# Editing a minibinder against a Burkholderiaceae cyclase/dehydrase

A glutamate stands out on the target, a cyclase/dehydrase from Burkholderiaceae: it is a charged residue on a strand otherwise presenting greasy side chains to the binder. The binder is a 64-residue miniprotein that lays its second helix across this site. All structures and outcomes here come from computational prediction, and real binding may differ.

Target sequence: MKVIAAAALLSITFNTYAVSNAYDLHLQVNPTAEQFQIIADFKVGLGLCQAVLFIRDYEAAKNFPGIKESKIISRTGNQILVERVVEEQILLIPVQMRSIVEYKEVSDQVLDFKQVSGDAKYYQGSWRLNPEGDGTRFQYRATIELSSLVPYSIAEYFIRNQMTKRFEAMADSATQRNAQKQFICK

Starting binder: MVEVSVEDNGIKFRQRLTEDQYEKSRSALRESAEEHGAEGPEENVDLVLALVFFLVLMLSGNSL

The two are predicted to dock like this:
Amino acid sequence: MKVIAAAALLSITFNTYAVSNAYDLHLQVNPTAEQFQIIADFKVGLGLCQAVLFIRDYEAAKNFPGIKESKIISRTGNQILVERVVEEQILLIPVQMRSIVEYKEVSDQVLDFKQVSGDAKYYQGSWRLNPEGDGTRFQYRATIELSSLVPYSIAEYFIRNQMTKRFEAMADSATQRNAQKQFICK
Amino acid sequence: MVEVSVEDNGIKFRQRLTEDQYEKSRSALRESAEEHGAEGPEENVDLVLALVFFLVLMLSGNSL
């Protein structure tokens, strides 16, 4: 039986995805030792206040593709813990993971995050929001630890593909929710 | 059932797969490697699978 044929058809189907420059998206994936640095930015037609409300709406993430649950489980000062269940189709099968993300609301323009797993810090980064024209530039940088057993070209492909999809969906969501007047700023 | 996992200091991820899921994902990994100019992993295939699953799931959960 040729499972390869089915996988190839799925790959062809996904080649009709949305144009990546709708939000002026820039994405860099830089491998180092056993880490990848991910640097991206994109512009959305939201004022700064609306952008801050959007990015801090942690529980609304459950409406994002692939996120099944997103619940704030604690809020202590500027530190927020969010428990998420994520499900994705990866290599032709559904795979699910429950995890905790720690956010730190450093300022209106800076949101730090990290994946919490014991004492290890294997995925961490920050969002930075800057006014630009009549919109806001969302800047993202993160580092992720990944064993070099995964070939760099494979890891880069999955990172680039997933992050492009996520940032475009994020920008789409922000735009649609803003058009629906969901962000109340004075 | 086949279990693939990543267990490291402070990192713990496990995924149980049916035999069919395991074979499909192994084949898809090999095809992805060939498509991107890499040799499909022959050694440590189970660990590489777990790492790819973990990577994509982490990216999805931490990007918003």
């Amino acid at each position: 039986m040729k499972v390869i044929a089915a996988a190839a058809l799925l790959s062809i189907t996904f080649n009709t995805y949305a144009v990546s420059n709708a939000y002026d998206l820039h994405l860099q994936v830089n491998p180092t030792a056993e880490q990848f640095q991910i640097i991206a930015d994109f512009k959305v037609g939201l004022g700064l206040c609306q952008a801050v409300l959007f990015i801090r709406d942690y529980e609304a993430a459950k409406n994002f593709p692939g996120i099944k649950e997103s619940k704030i489980i604690s809020r202590t000062g500027n530190q927020i813990l969010v428990e998420r269940v994520v499900e994705e189709q990866i290599l032709l099968i559904p795979v699910q993971m429950r995890s905790i993300v720690e956010y730190k609301e450093v300022s209106d323009q800076v949101l730090d995050f990290k994946q919490v797993s014991g004492d290890a810090k294997y995925y961490q980064g920050s969002w930075r929001l800057n006014p630009e024209g009549d919109g806001t530039r969302f800047q993202y940088r993160a580092t992720i630890e990944l064993s070099s057993l995964v070939p760099y070209s494979i890891a880069e492909y999955f990172i680039r593909n997933q992050m492009t999809k996520r940032f475009e969906a994020m920008a789409d969501s922000a735009t649609q929710r803003n058009a629906q007047k969901q962000f109340i700023c004075k | 059932m086949v279990e693939v996992s990543v267990e490291d200091n402070g990192i713990k991820f496990r995924q149980r797969l049916t035999e069919d899921q395991y074979e499909k994902s192994r084949s898809a990994l090999r095809e992805s490697a060939e498509e991107h100019g890499a040799e499909g992993p022959e050694e440590n295939v189970d660990l590489v699978l777990a790492l790819v699953f973990f990577l994509v799931l982490m990216l999805s959960g931490n990007s918003l």

The glutamate is the target's Glu88. Every edit is to the binder, and each trial is made on and compared with the incumbent, the best design so far.

## 1. What do p.Ser25Leu, p.Leu59Ile and p.Ser60Met do?

Result: Computed binding goes down sharply, and the starting design stays. Binder Ser60 hydrogen-bonds to target Glu88 and Gln162, a role methionine cannot fill. Binder Leu59 nestles against target Tyr123, Ile159 and Met163, while binder Ser25 only grazes the target. The variant cannot be placed reliably, so blaming the lost hydroxyl is only an inference.

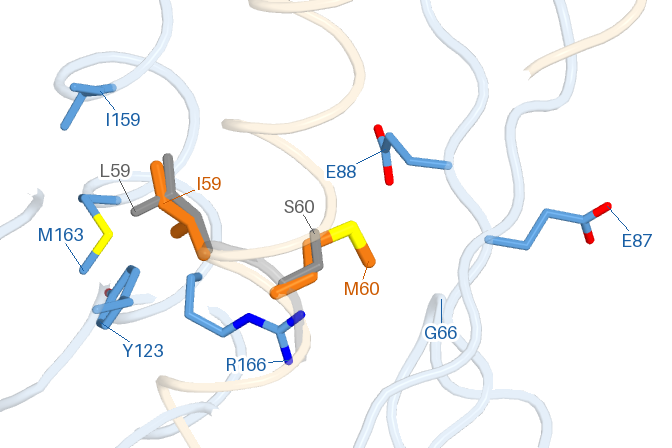
Edits p.Leu59Ile and p.Ser60Met near target Glu88, Tyr123 and Ile159, with old side chains gray, new ones orange and target residues blue. Only one of the repeated predictions is pictured each time, with dashes for its possible hydrogen bonds; some don't hold up in repeat predictions, and the text doesn't count them.

## 2. How do p.Gly40Ile and p.Val48Trp fare?

Result: The pair is predicted to improve binding and is carried forward. On the binder's second helix, Val48 touches target Leu149. Tryptophan instead hydrogen-bonds to that residue's backbone and reaches target Pro151 and Ile154, which may account for the gain. Binder loop position 40 makes no lasting contact before or after, though its contribution cannot be separated out.

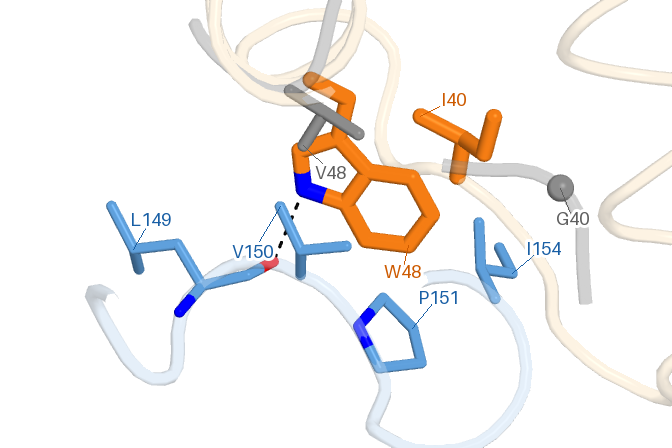
Edits p.Val48Trp and p.Gly40Ile with target Leu149, Val150, Pro151 and Ile154.

## 3. What follows from p.His36Gln, p.Phe53Leu and p.Gly61Ala?

Result: The set is predicted to be harmless, but the incumbent stays. Leucine at binder position 53 keeps target Ile90 and Val95 while losing Leu91 and Ile93. On the binder's first helix, Gln36 adds packing against target Ser153 and Ile154, perhaps compensating. Binder Ala61 preserves a backbone hydrogen bond to target Arg84.

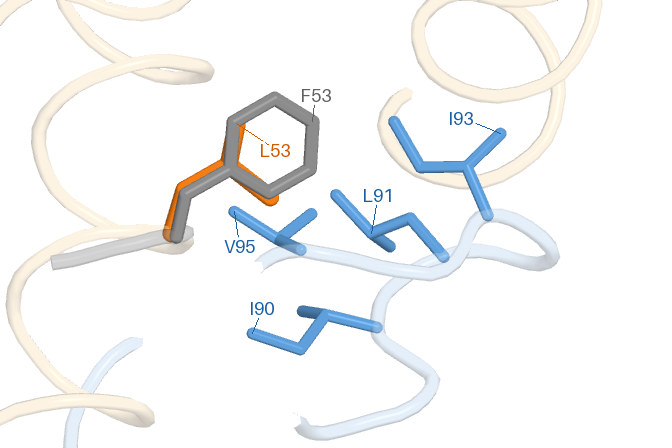
Edit p.Phe53Leu beside target Ile90, Leu91, Ile93 and Val95.

## 4. What about p.Phe13Leu, p.Leu29Val and p.Leu47Phe?

Result: These edits are predicted to be very harmful and are dropped. In the incumbent, binder Phe13, Leu29 and Leu47 rest on target Met97, Leu91 and Leu149, respectively. All the replacements remain hydrophobic, suggesting a problem of shape, but there is no dependable model of the complex to confirm it.

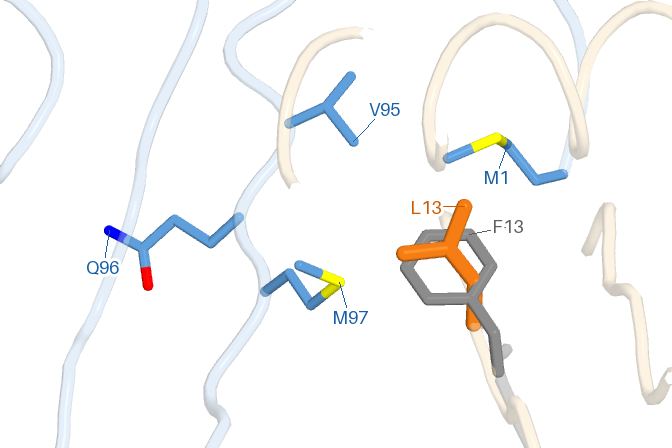
Edit p.Phe13Leu near target Val95, Gln96 and Met97.

## 5. What happens with p.Phe53Leu, p.Leu57Lys and p.Leu64Lys?

Result: Computed binding goes far down, so the incumbent holds. Binder Leu57 lies against target Val86, Ile90, Val95 and Met97, and the binder's terminal Leu64 against target Phe64, Ile67 and Met170. The variant's placement is uncertain. Since p.Phe53Leu is tolerated in trial 3, putting charges in these oily surroundings is the likelier cause.

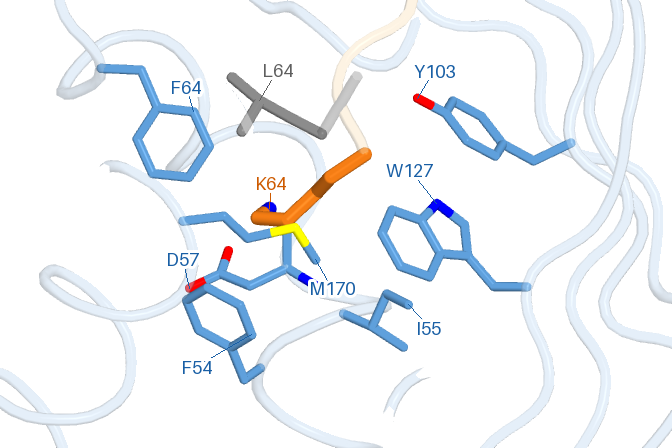
Edit p.Leu64Lys among target Phe64, Tyr103, Trp127 and Met170.

## 6. Where do p.Trp48Val, p.Leu51Ala and p.Phe53Tyr lead?

Result: Computed binding goes up, making this the incumbent. Binder Tyr53 keeps the aromatic packing on target Ile90, Leu91, Ile93 and Val95. The restored binder Val48 touches target Val150, which binder Ala51 largely releases. Elsewhere, binder Ser25 gains a hydrogen bond to the backbone of target Leu91. No single edit can take the credit, but the tryptophan is dispensable here.

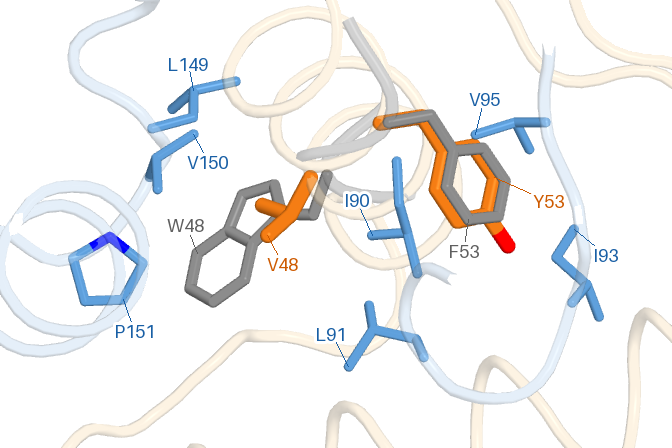
Edits p.Phe53Tyr and p.Trp48Val with target Ile90, Leu91, Ile93 and Val150.

## 7. What do p.Gln21Leu and p.Ser25Leu change?

Result: The pair is predicted to impair binding severely and is set aside. On the binder's first helix, Gln21 leans on target Ile93, and binder Ser25 bonds to the backbone of target Leu91. A leucine side chain cannot make that bond and may crowd the loop. As in trial 1, which shares p.Ser25Leu, no trustworthy pose emerges.

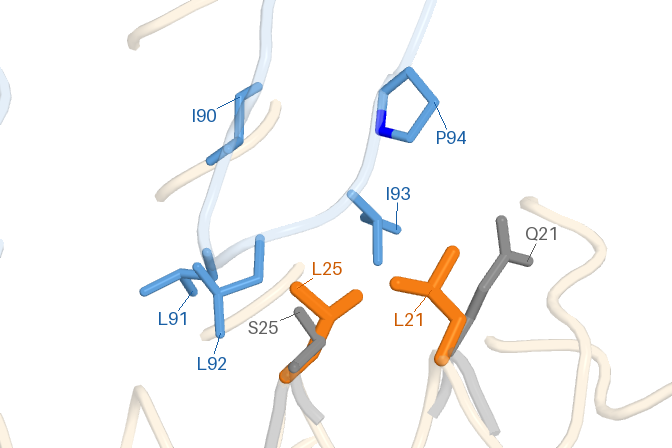
Edits p.Ser25Leu and p.Gln21Leu, laid onto the incumbent's pose, near target Leu91, Leu92 and Ile93.

## 8. How do p.Leu17Trp and p.Ala28Glu compare?

Result: Computed binding goes down steeply, and neither edit is kept. Binder Trp17 still touches target Ile93, as leucine does. Binder Ala28 fits against target Leu91 and Leu92, whereas glutamate retains only Leu91. A carboxylate beside these leucines may be costly, as may the bulky tryptophan, but the modest contact changes do not fully explain the drop.

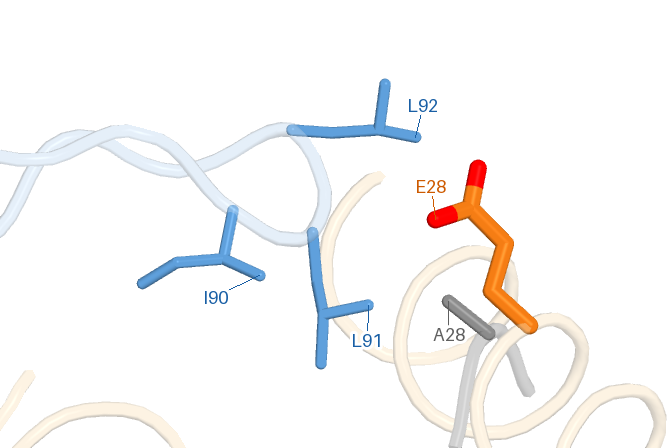
Edit p.Ala28Glu beside target Ile90, Leu91 and Leu92.

## 9. What comes of p.Leu47Ala and p.Gly61Ala?

Result: Together they are predicted to be helpful, and both join the incumbent. Binder Ala61 keeps its backbone bond to target Arg84 and adds a methyl group against Val86; alanine also generally suits a helix better than glycine. Binder Ala47 mostly lets go of target Leu149, while binder Asp8 gains hydrogen bonds to target Ser147 and Ser148. Either edit could be responsible.

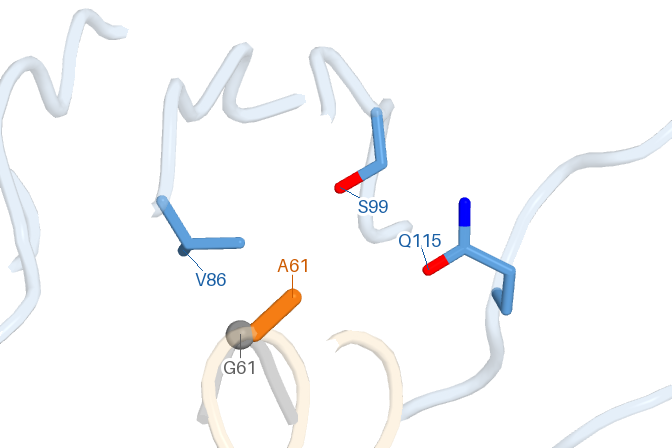
Edit p.Gly61Ala near target Val86, Ser99 and Gln115.

## 10. What about p.Gly10Trp and p.Ala61Tyr?

Result: The pair is predicted to be strongly harmful, leaving the incumbent in place. Binder Tyr61 makes extensive contacts, including target Arg84, Ser99 and Val101. However, binder Trp10 loses glycine's backbone bond to target Tyr122, and binder Asp8 loses its bonds to target Ser147 and Ser148. The loop may need glycine's flexibility, or tyrosine may push the binder out of position.

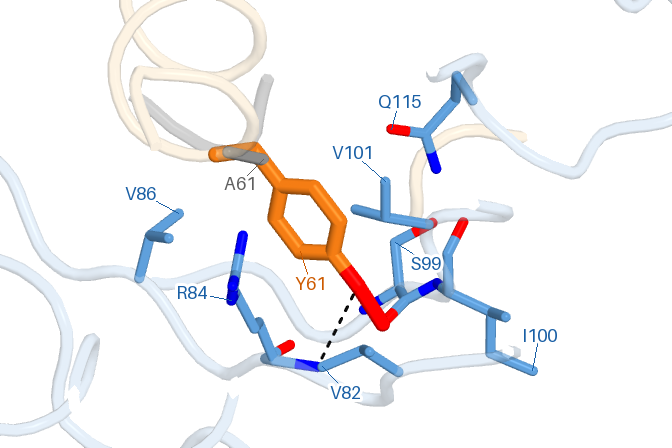
Edit p.Ala61Tyr among target Arg84, Val86, Ser99 and Val101.

## 11. How do p.Leu57His and p.Leu59Arg fare?

Result: Computed binding goes down heavily, and the edits are discarded. Binder His57 leaves target Val86, Ile90 and Val95 for Gln115, Tyr122 and Tyr123. Binder Arg59 abandons target Ile144, Ile159 and Met163, forming a salt bridge with Glu88 but approaching the like-charged Arg166. The helix appears to reseat itself, with new polar contacts failing to repay the lost packing.

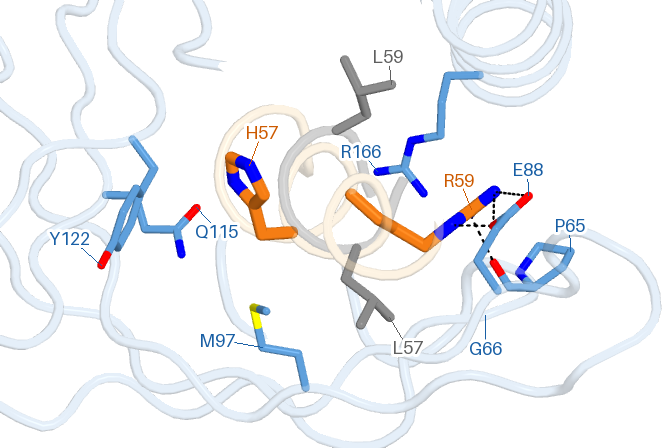
Edits p.Leu59Arg and p.Leu57His with target Glu88, Met97, Gln115 and Arg166.

## 12. What do p.Gln21Glu and p.Ala28Ser do?

Result: Computed binding is essentially unchanged, and the incumbent remains. Binder position 21 still touches target Ile93, and binder position 28 still meets target Leu91 and Leu92. Both replacements are close in size to the originals, which may be why their added polarity is tolerated.

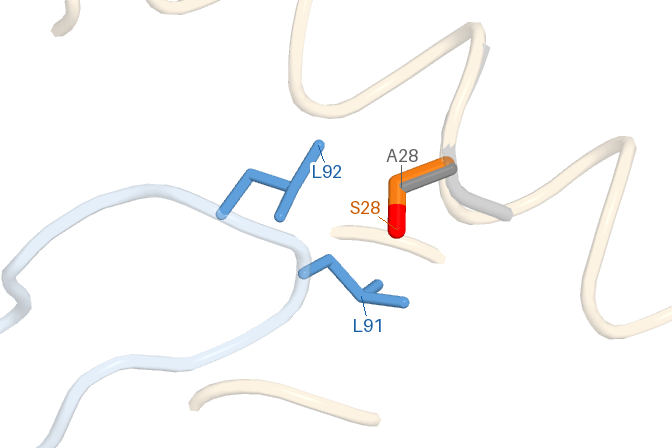
Edit p.Ala28Ser beside target Leu91 and Leu92.

## 13. What follows from p.Ile11Val, p.Leu49Ile and p.Leu55Arg?

Result: This set is predicted to impair binding greatly and is dropped. Binder Leu55 sits among target Ile144, Leu146, Ala155 and Ile159, none offering a countercharge for arginine. That makes it the leading suspect, although trimming binder Ile11 could loosen its packing around target Tyr122 and Leu146. Binder Leu49 only brushes target Leu91. Without a reliable pose, the cause stays open.

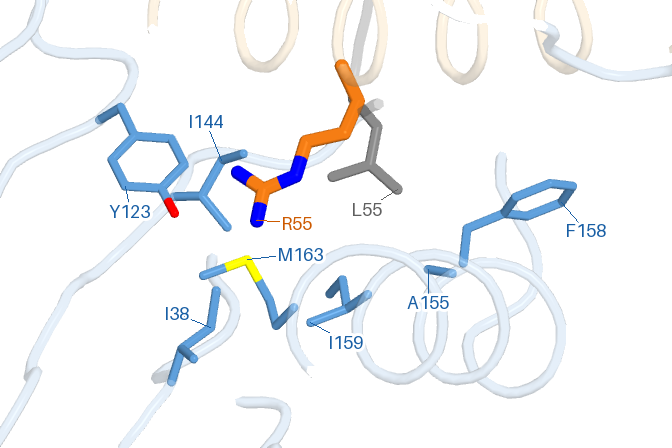
Edit p.Leu55Arg, laid onto the incumbent's pose, near target Ile144, Ala155 and Ile159.

## 14. What happens with p.Val52Leu, p.Phe54Leu and p.Val56Arg?

Result: Computed binding goes down a long way, so the incumbent stands. Binder Arg56 forms a salt bridge with target Glu88 but gives up valine's packing on Ile90 and Phe158. Binder Leu54 loses the ring's close contact with target Met97 and Tyr122, and binder Leu52 shifts from target Leu91 toward Val150 and Ile154. Again, pairing charges seems not to offset lost hydrophobic contact.

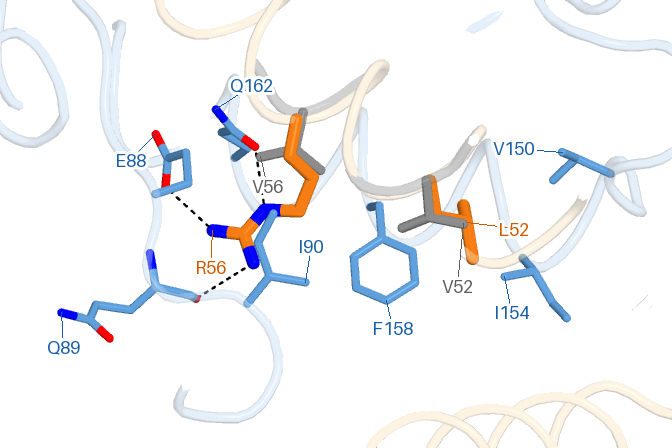
Edits p.Val56Arg and p.Val52Leu with target Glu88, Ile90, Ile154 and Phe158.

## 15. Where do p.Gln21His and p.Leu57Lys lead?

Result: The pair is predicted to be harmful and is not kept. Binder His21 maintains the contact with target Ile93. Binder Lys57 keeps target Val95 and Met97 but loses Val86, Glu88, Ile90 and Gln96, and forms no salt bridge. The thinner packing plausibly explains the decline.

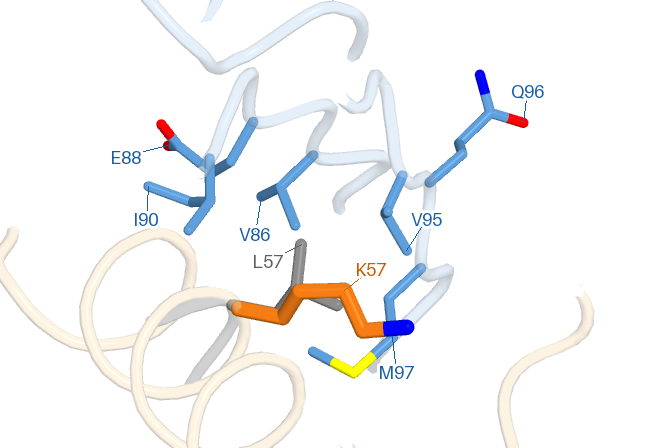
Edit p.Leu57Lys near target Val86, Glu88, Ile90, Val95 and Met97.

## The best design

The design from trial 9 is best overall, with computed binding far above the start. It carries p.Gly40Ile, p.Leu47Ala, p.Leu51Ala, p.Phe53Tyr and p.Gly61Ala, with binder position 48 back to valine.

Final binder: MVEVSVEDNGIKFRQRLTEDQYEKSRSALRESAEEHGAEIPEENVDAVLAAVYFLVLMLSANSL

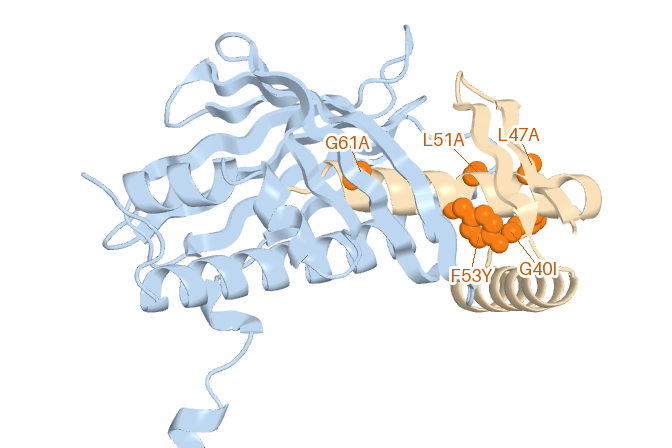
The final complex, with the target pale blue, the binder pale orange and side chains that differ from the start as orange spheres.

## What this target wants

The predictions favor a hydrophobic second helix in the binder. Its Tyr53, Val56 and Leu57 cover the target strands around Ile90 and Val95. Binder Phe54 and Met58 meet target Met97 and Tyr122, while binder Leu55 and Leu59 pack around target Ile144 and Ile159. Beyond the helix, binder Leu64 tucks against target Phe64 and Met170.

Small residues are favored around this core: binder Ser60 bonding to target Glu88 and Arg166, binder Ser25 bonding to the backbone of target Leu91, and the binder's Gly10 and Ala61. Alanine suffices at binder positions 47 and 51.

Because the edits come in groups, individual blame is tentative. Still, the predictions argue against positive charges at binder positions 55, 56, 57, 59 and 64, even those that reach target Glu88, and against bulky side chains at binder positions 10, 25, 28 and 61.